# Changing a nanobody against pyocin activator protein PrtN

The target is pyocin activator protein PrtN from Burkholderiaceae.

Target sequence: MNTVFLLMAQFGARAVIPIEEVQKAYFSHLEVDKLLAKVSRGDIPLPVVSAERSRKSARGVHLQDLAEYIDAQRAAAVRERNQFCGLK

Starting nanobody, numbered sequentially like the target: QVQLQESGGGLVQAGGSLRLSCAASGTTISRVISGWYRQAPGKEREFVATISTDGSTYYADSVKGRFTISRDNAKNTVYLQMNSLKPEDTAVYYCAVLDLRPPPSDYWGQGTQVTVSS

The two are predicted to dock like this:
């Protein structure tokens, strides 16, 4: 499965997805400020970029980096399921 | 620099067919991911189809089996063959490309109107 295509279907052909859209789609239990804080301290391994090096700049996530994050989270979930449910 | 020029839109009867073309300049279509999107009045832009650099394709459920995305690398052009058209396919259709090579970039065409009458 190619997660880049799923994200292109979900967000459009956008090289950088605004952080607010990423938050609503994948981090709905965190406010944007808390998401950014967790990213900043390394708790969430999702690179966040800005158009400018200012705190007021729009923040976003490269579509490919989001795809990689999602794949990593999915792989981790599959391992946990197999561990608890017994792999058949 | 990168320009995408759509053509082939128009008015067509329900059940008919249209072929959209997207001629690219300033980029090489085989090196980017290409897609078609559409926007009906009062609705959000929605995904229609994509074709990857390796030729793999993906479709929205609403168009599977009726629409086919393809490309001609020699002509640097992406196509959308639309068959069995329905009134709900009425929209402005946009071509887009996504270049994942650093620095990642995306480009969009101006859109072409497709109108499907009953």
């Amino acid at each position: 499965m190619n997660t880049v295509f799923l994200l292109m279907a979900q967000f459009g052909a956008r090289a950088v997805i605004p952080i607010e859209e990423v938050q609503k789609a994948y981090f709905s239990h965190l406010e944007v400020d808390k998401l950014l804080a967790k990213v900043s301290r390394g708790d969430i391994p999702l690179p966040v970029v800005s158009a400018e090096r200012s705190r007021k700049s729009a923040r976003g996530v490269h579509l490919q980096d989001l795809a990689e994050y999602i794949d990593a989270q999915r792989a981790a979930a599959v391992r946990e399921r197999n561990q608890f449910c017994g792999l058949k | 620099q990168v320009q995408l020029q759509e053509s082939g839109g128009g008015l067509v009867q329900a059940g008919g067919s249209l072929r959209l073309s997207c001629a690219a300049s300033g980029t090489t279509i085989s090196r980017v991911i290409s897609g078609w999107y559409r926007q009906a009045p009062g609705k959000e832009r929605e995904f229609v189809a994509t074709i990857s650099t390796d030729g793999s394709t993906y479709y929205a459920d609403s168009v599977k089996g009726r629409f086919t995305i393809s490309r001609d690398n020699a002509k640097n052009t992406v196509y959308l063959q639309m068959n069995s058209l329905k009134p709900e396919d009425t929209a402005v259709y946009y071509c887009a490309v996504l270049d994942l090579r650093p620095p990642p970039s995306d480009y969009w065409g101006q859109g072409t109107q497709v109108t499907v009458s009953s």

All structures and outcomes here are computed predictions, untested by experiment.

## Trial 1: Y to I at position 58

What happens when a branched side chain replaces a ring? The binder's Y58, in CDR2, rests against target F5.

The calculation disfavors the change, so the starting design stays. I58 still touches F5, but probably offers its ring less surface than tyrosine does.

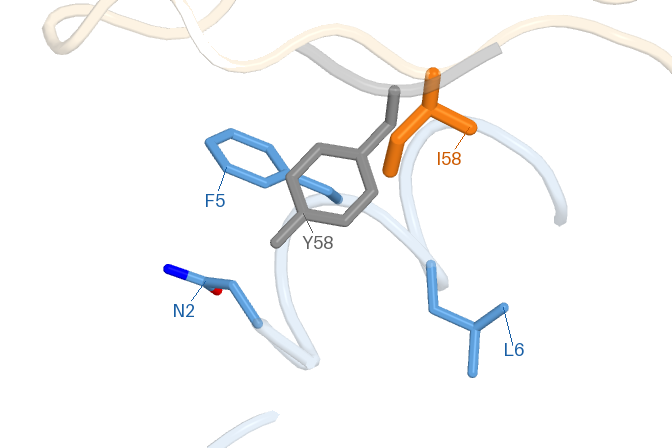
Y to I at position 58 near target N2, F5 and L6, with the old side chain gray, the new one orange and target residues blue. Throughout, dashed lines are the polar contacts of just the one model drawn; the text follows the consensus of the predictions, so the two can differ.

## Trial 2: I to Y at position 33, S to F at 56, D to E at 106

How do three larger side chains fare? The binder's I33 (CDR1) contacts target F5 and M8, while S56 (CDR2) grazes F5. D106 (CDR3) lies against target A13 and R14 and hydrogen bonds to the A15 backbone.

This variant is superior by the score and becomes the best design so far. Y33 adds contact with target V4 and a hydrogen bond to N2, F56 and the unchanged T50 now press against F5, and E106 keeps the aspartate's contacts. Fuller coverage of the hydrophobic helix may explain the gain, though no single change can be credited.

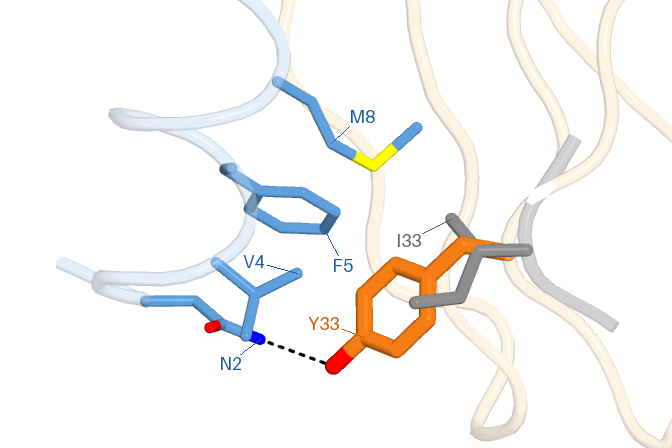
I to Y at position 33, with target N2, V4, F5 and M8.

## Trial 3: Y to V at position 33, F to S at 56, Y to N at 58

What if three binder rings give way to smaller groups? All three touch target F5, and Y33 also reaches N2, V4 and M8.

The result is computed to be strongly unfavorable, and the model cannot place the binder reliably. Stripping so much surface from around F5 is a plausible cause.

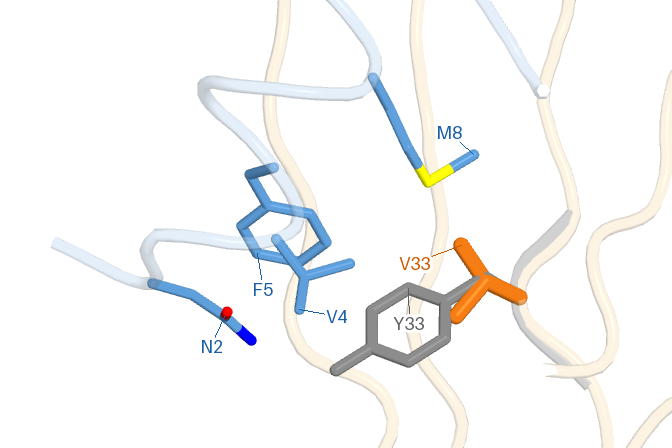
Y to V at position 33, overlaid on the earlier pose with target N2, V4, F5 and M8.

## Trial 4: Y to I at position 33, Y to D at 58, E to D at 106

What comes of two reversions and a new acid? The binder's Y33 and Y58 share target F5, while E106 meets A13, R14 and A15.

The calculation heavily disfavors the set, leaving the binding mode uncertain. Since I33 and D106 both served in the starting design, suspicion falls on D58, a charge beside a hydrophobic ring, although it is not tested alone.

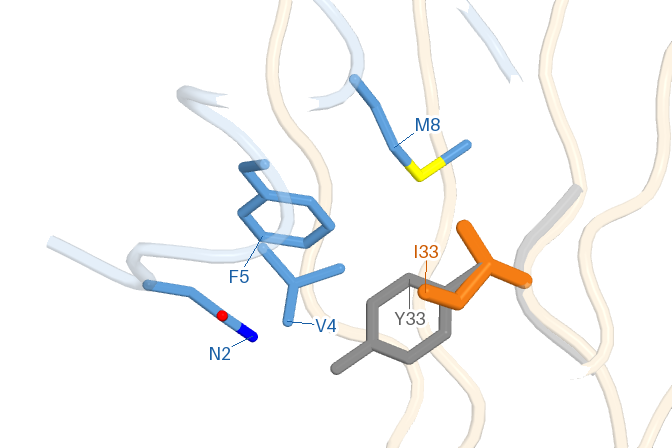
Y to I at position 33, superimposed on the earlier pose with target N2, V4, F5 and M8.

## Trial 5: E to Q at position 106

Does charge matter here? The binder's E106 sits against target A13 and R14 and hydrogen bonds to the A15 backbone.

The variant is far inferior by the score, with no dependable placement. Glutamine is similar in shape but neutral, which suggests that a negative charge helps beside the positive R14 or in accepting the backbone hydrogen bond.

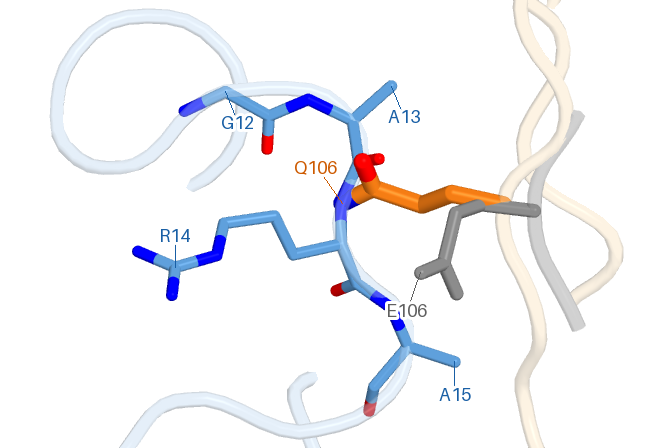
E to Q at position 106, laid onto the earlier pose with target G12, A13, R14 and A15.

## Trial 6: L to Y at position 98

How does tyrosine suit this CDR3 site? The binder's L98 nestles against target M8, A15 and L63.

The change is computed to be very unfavorable, and the predicted complex becomes unreliable. These neighbors are nonpolar, so a longer side chain ending in a hydroxyl may fit poorly.

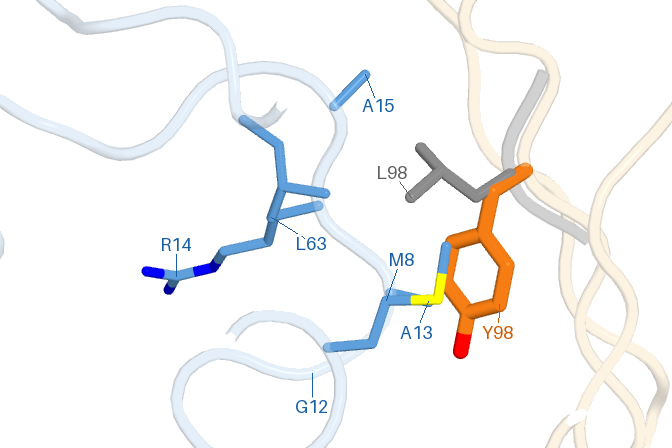
L to Y at position 98, with target M8, G12, A13, R14, A15 and L63.

## Trial 7: Y to V at position 33

What does valine do here alone? The binder's Y33 covers target V4, F5 and M8 and hydrogen bonds to N2.

It is strongly disfavored by the calculation, which finds no convincing arrangement. Valine, smaller even than the original isoleucine, probably cannot reach enough of the helix. This change alone could account for trial 3.

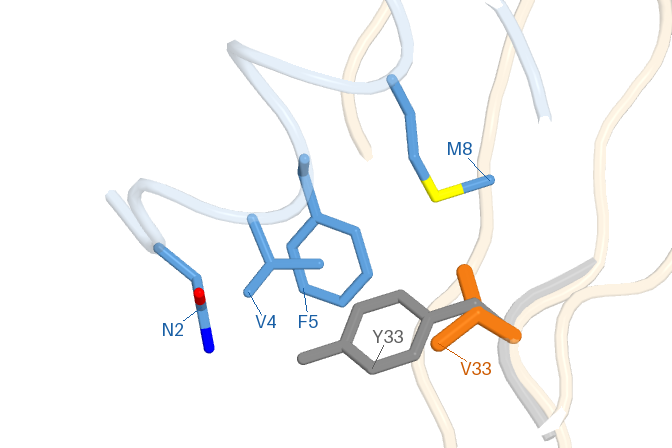
Y to V at position 33, with target N2, V4, F5 and M8.

## Trial 8: Y to Q at position 33, L to I at 100, S to F at 105

What follows from changing CDR1 and CDR3 together? The binder's Y33 spans target N2, V4, F5 and M8, L100 contacts V4 and Q64, and S105 brushes A15.

By the score, the combination is much inferior, and its position on the target is unclear. Polar glutamine may cover the helix poorly, but the other changes could contribute.

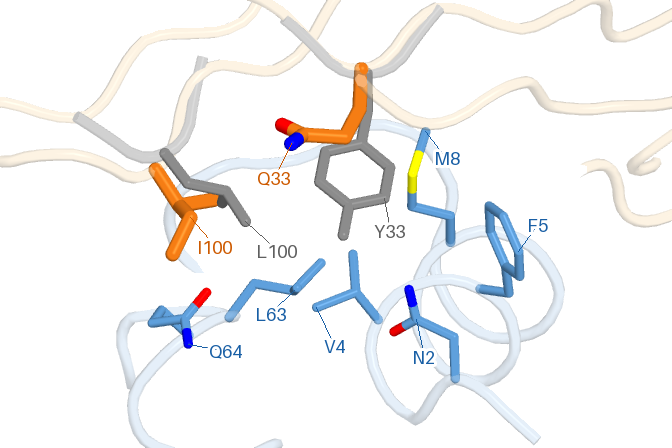
Y to Q at position 33 and L to I at 100, overlaid on the earlier pose with target N2, V4, F5, M8, L63 and Q64.

## Trial 9: S to I at position 52, L to F at 98, P to L at 104

What does extra hydrophobic bulk do? The binder's S52 (CDR2) touches target F5, L98 meets M8, A15 and L63, and P104 (CDR3) leans on H62.

The calculation disfavors this by a wide margin and yields no trustworthy complex. Crowding at 52 or a looser loop without proline could be responsible.

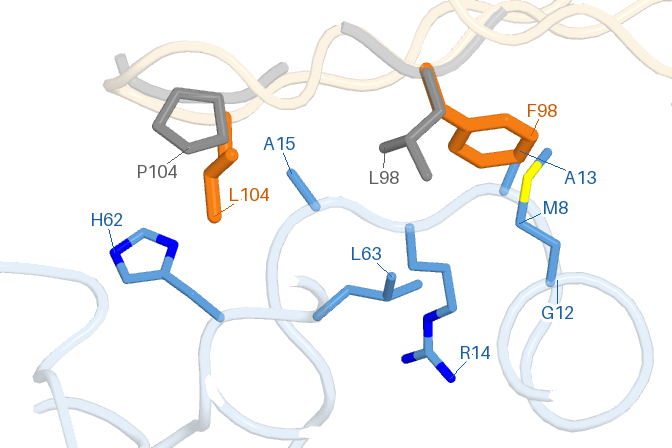
L to F at position 98 and P to L at 104, laid onto the earlier pose with target M8, G12, A13, R14, A15, H62 and L63.

## Trial 10: T to L at position 50

How does leucine compare with a small polar residue? The binder's T50, in CDR2, contacts target F5.

The change is computed to be favorable and joins the best design so far. L50 reaches both F5 and M8, probably filling the space beside them with a better-matched nonpolar surface.

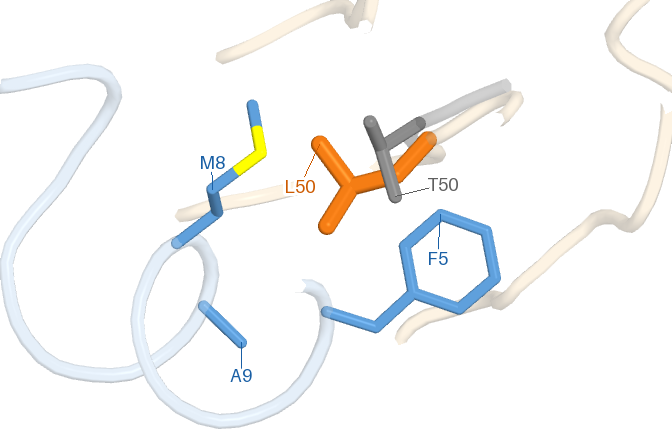
T to L at position 50, with target F5, M8 and A9.

## Trial 11: I to L at position 51, F to E at 56, E to D at 106

What happens when CDR2 gains an acid and the one in CDR3 shortens? The binder's I51 only skims target F5, F56 rests on it, and E106 engages A13, R14 and A15.

The calculation favors the trio, and all three changes carry forward. E56 keeps contact with F5 and hydrogen bonds to target N2, while L51 and D106 retain their predecessors' contacts. The new bond may help, but its share is not isolated.

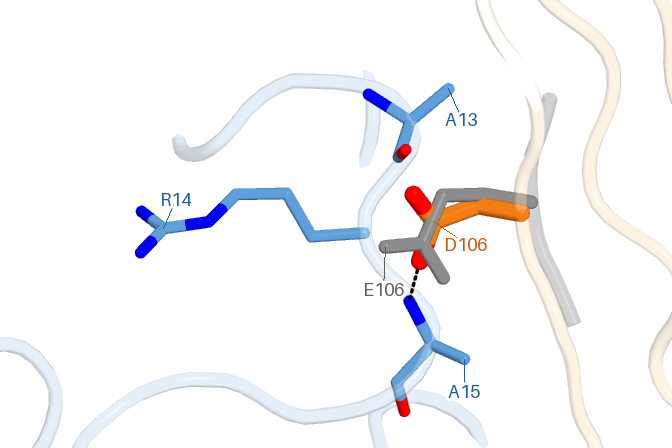
E to D at position 106, with target A13, R14 and A15.

## Trial 12: T to M at position 57, L to F at 98, L to K at 100

How do three longer side chains fare? The binder's T57 (CDR2) grazes target F5, L98 contacts M8, A15 and L63, and L100 lies against V4 and Q64.

The variant is inferior by the score and is dropped. M57 stays peripheral and F98 adds contact with V4, but K100 loses V4 and scarcely reaches Q64. That lost packing may outweigh anything the ring adds.

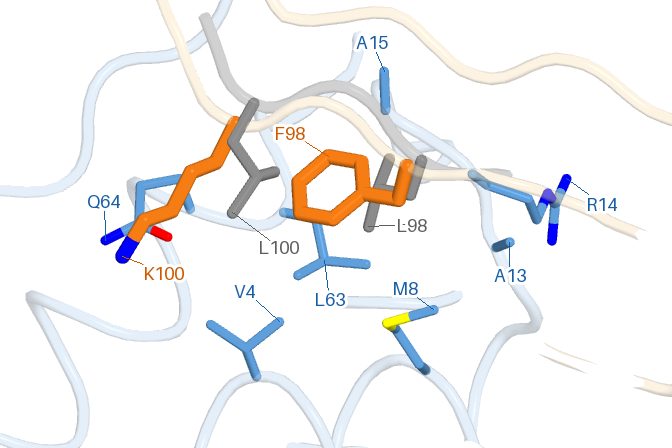
L to F at position 98 and L to K at 100, with target V4, M8, A13, R14, A15, L63 and Q64.

## Trial 13: L to V at position 51, L to A at 98, D to L at 106

What if two leucines shrink and an acid turns nonpolar? The binder's L51 brushes target F5, L98 meets M8, A15 and L63, and D106 adjoins A13 and R14 while bonding to the A15 backbone.

This is computed to be highly unfavorable, with no clear binding mode. Alanine likely leaves a gap, and L106 has neither charge nor side-chain hydrogen bonding.

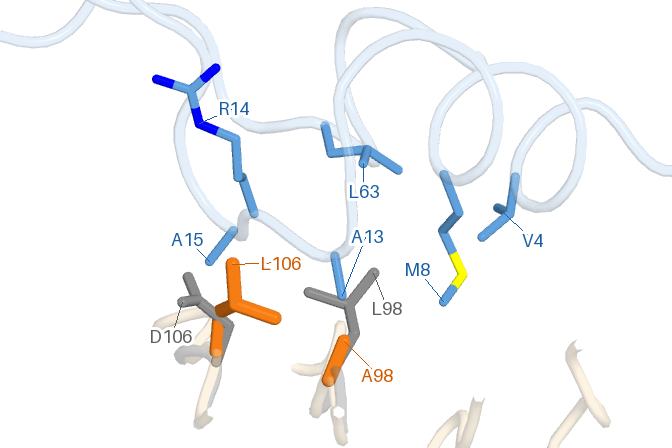
L to A at position 98 and D to L at 106, overlaid on the earlier pose with target V4, M8, A13, R14, A15 and L63.

## Trial 14: L to Y at position 100, S to E at 105, D to P at 106

Can the acid move one place along CDR3? The binder's L100 touches target V4 and Q64, S105 skims A15, and D106 holds A13, R14 and the A15 backbone.

The calculation strongly disfavors the set and cannot settle on a placement. E105 apparently fails to make up for D106, though proline could also distort the loop and Y100 could crowd it.

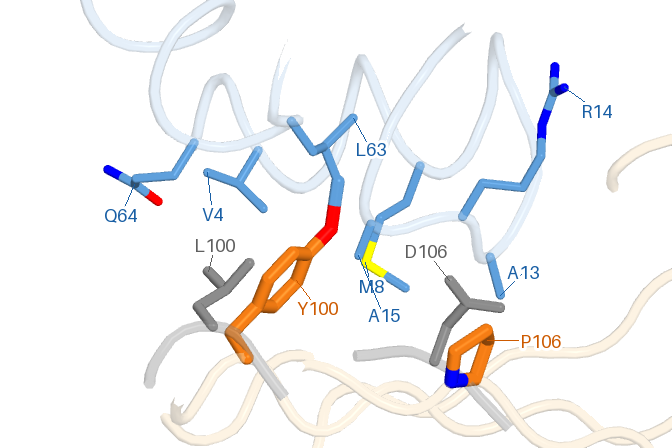
D to P at position 106 and L to Y at 100, with target V4, M8, A13, R14, A15, L63 and Q64.

## Trial 15: L to F at position 50, S to I at 52, L to T at 100

What about more bulk in CDR2 and less in CDR3? The binder's L50 contacts target F5 and M8, S52 touches F5, and L100 meets V4 and Q64.

The design is markedly inferior by the score, and its predicted arrangement is doubtful. F50 and I52 may overfill the space around F5, while T100 may cover V4 less well.

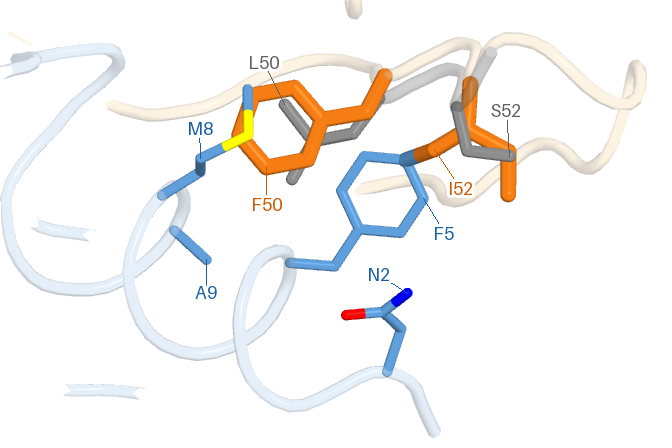
L to F at position 50 and S to I at 52, with target N2, F5, M8 and A9.

## Trial 16: Y to W at position 33, S to N at 52, L to E at 98

How do a larger ring, an amide and an acid combine? The binder's Y33 now contacts target V4, F5 and M8, S52 touches F5, and L98 sits against M8, A15 and L63.

Together they are computed to be very unfavorable, giving no reliable complex. Burying E98 among nonpolar residues is a likely cost, but W33 and N52 cannot be judged separately.

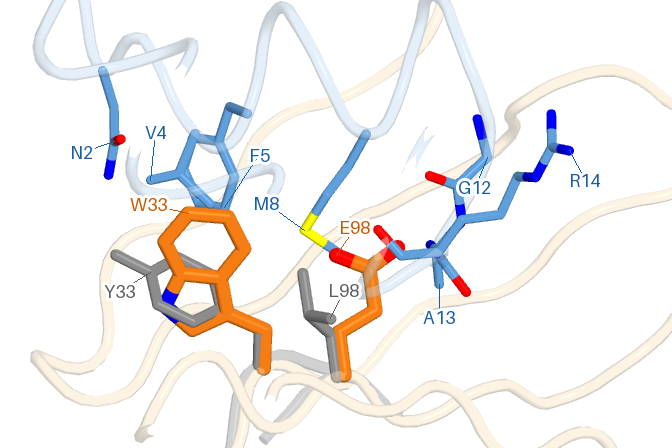
L to E at position 98 and Y to W at 33, laid onto the earlier pose with target N2, V4, F5, M8, G12, A13 and R14.

## The final design

The best design overall comes from trial 11: QVQLQESGGGLVQAGGSLRLSCAASGTTISRVYSGWYRQAPGKEREFVALLSTDGETYYADSVKGRFTISRDNAKNTVYLQMNSLKPEDTAVYYCAVLDLRPPPSDYWGQGTQVTVSS

It differs from the start by I to Y at position 33, T to L at 50, I to L at 51 and S to E at 56. It is far superior by the score, and its interface is predicted with confidence.

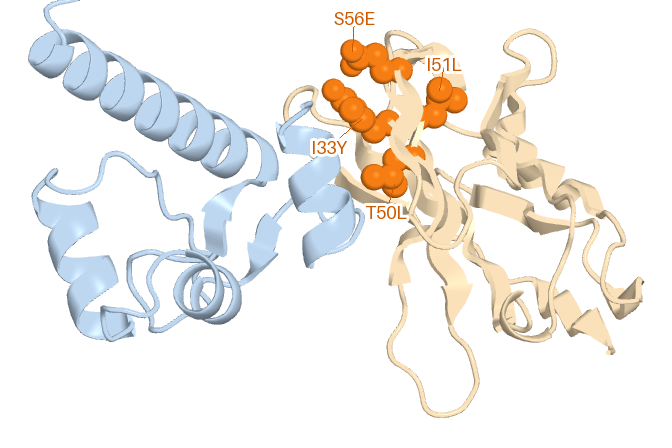
The final complex, with the target pale blue, the binder pale orange and side chains that differ from the start as orange spheres.

## What this target wants from a binder

The predictions favor well-fitted hydrophobic cover for target V4, F5 and M8, supplied by binder Y33, L50, Y58, L98 and L100. At the edge, binder E56 can hydrogen bond to target N2. Beside target R14 and the A15 backbone, they favor an acid at binder position 106, either D or E.

The binder's framework also contributes, though it is never varied: Y37 hydrogen bonds to the backbone of target M8 and A13, W108 to that of A13, and F47 rests on A9.

The predictions argue against valine at binder position 33, isoleucine at 58, tyrosine at 98 and glutamine at 106. Replacing S52, L100 or P104 is also disfavored, but only in combinations, so that advice is less certain.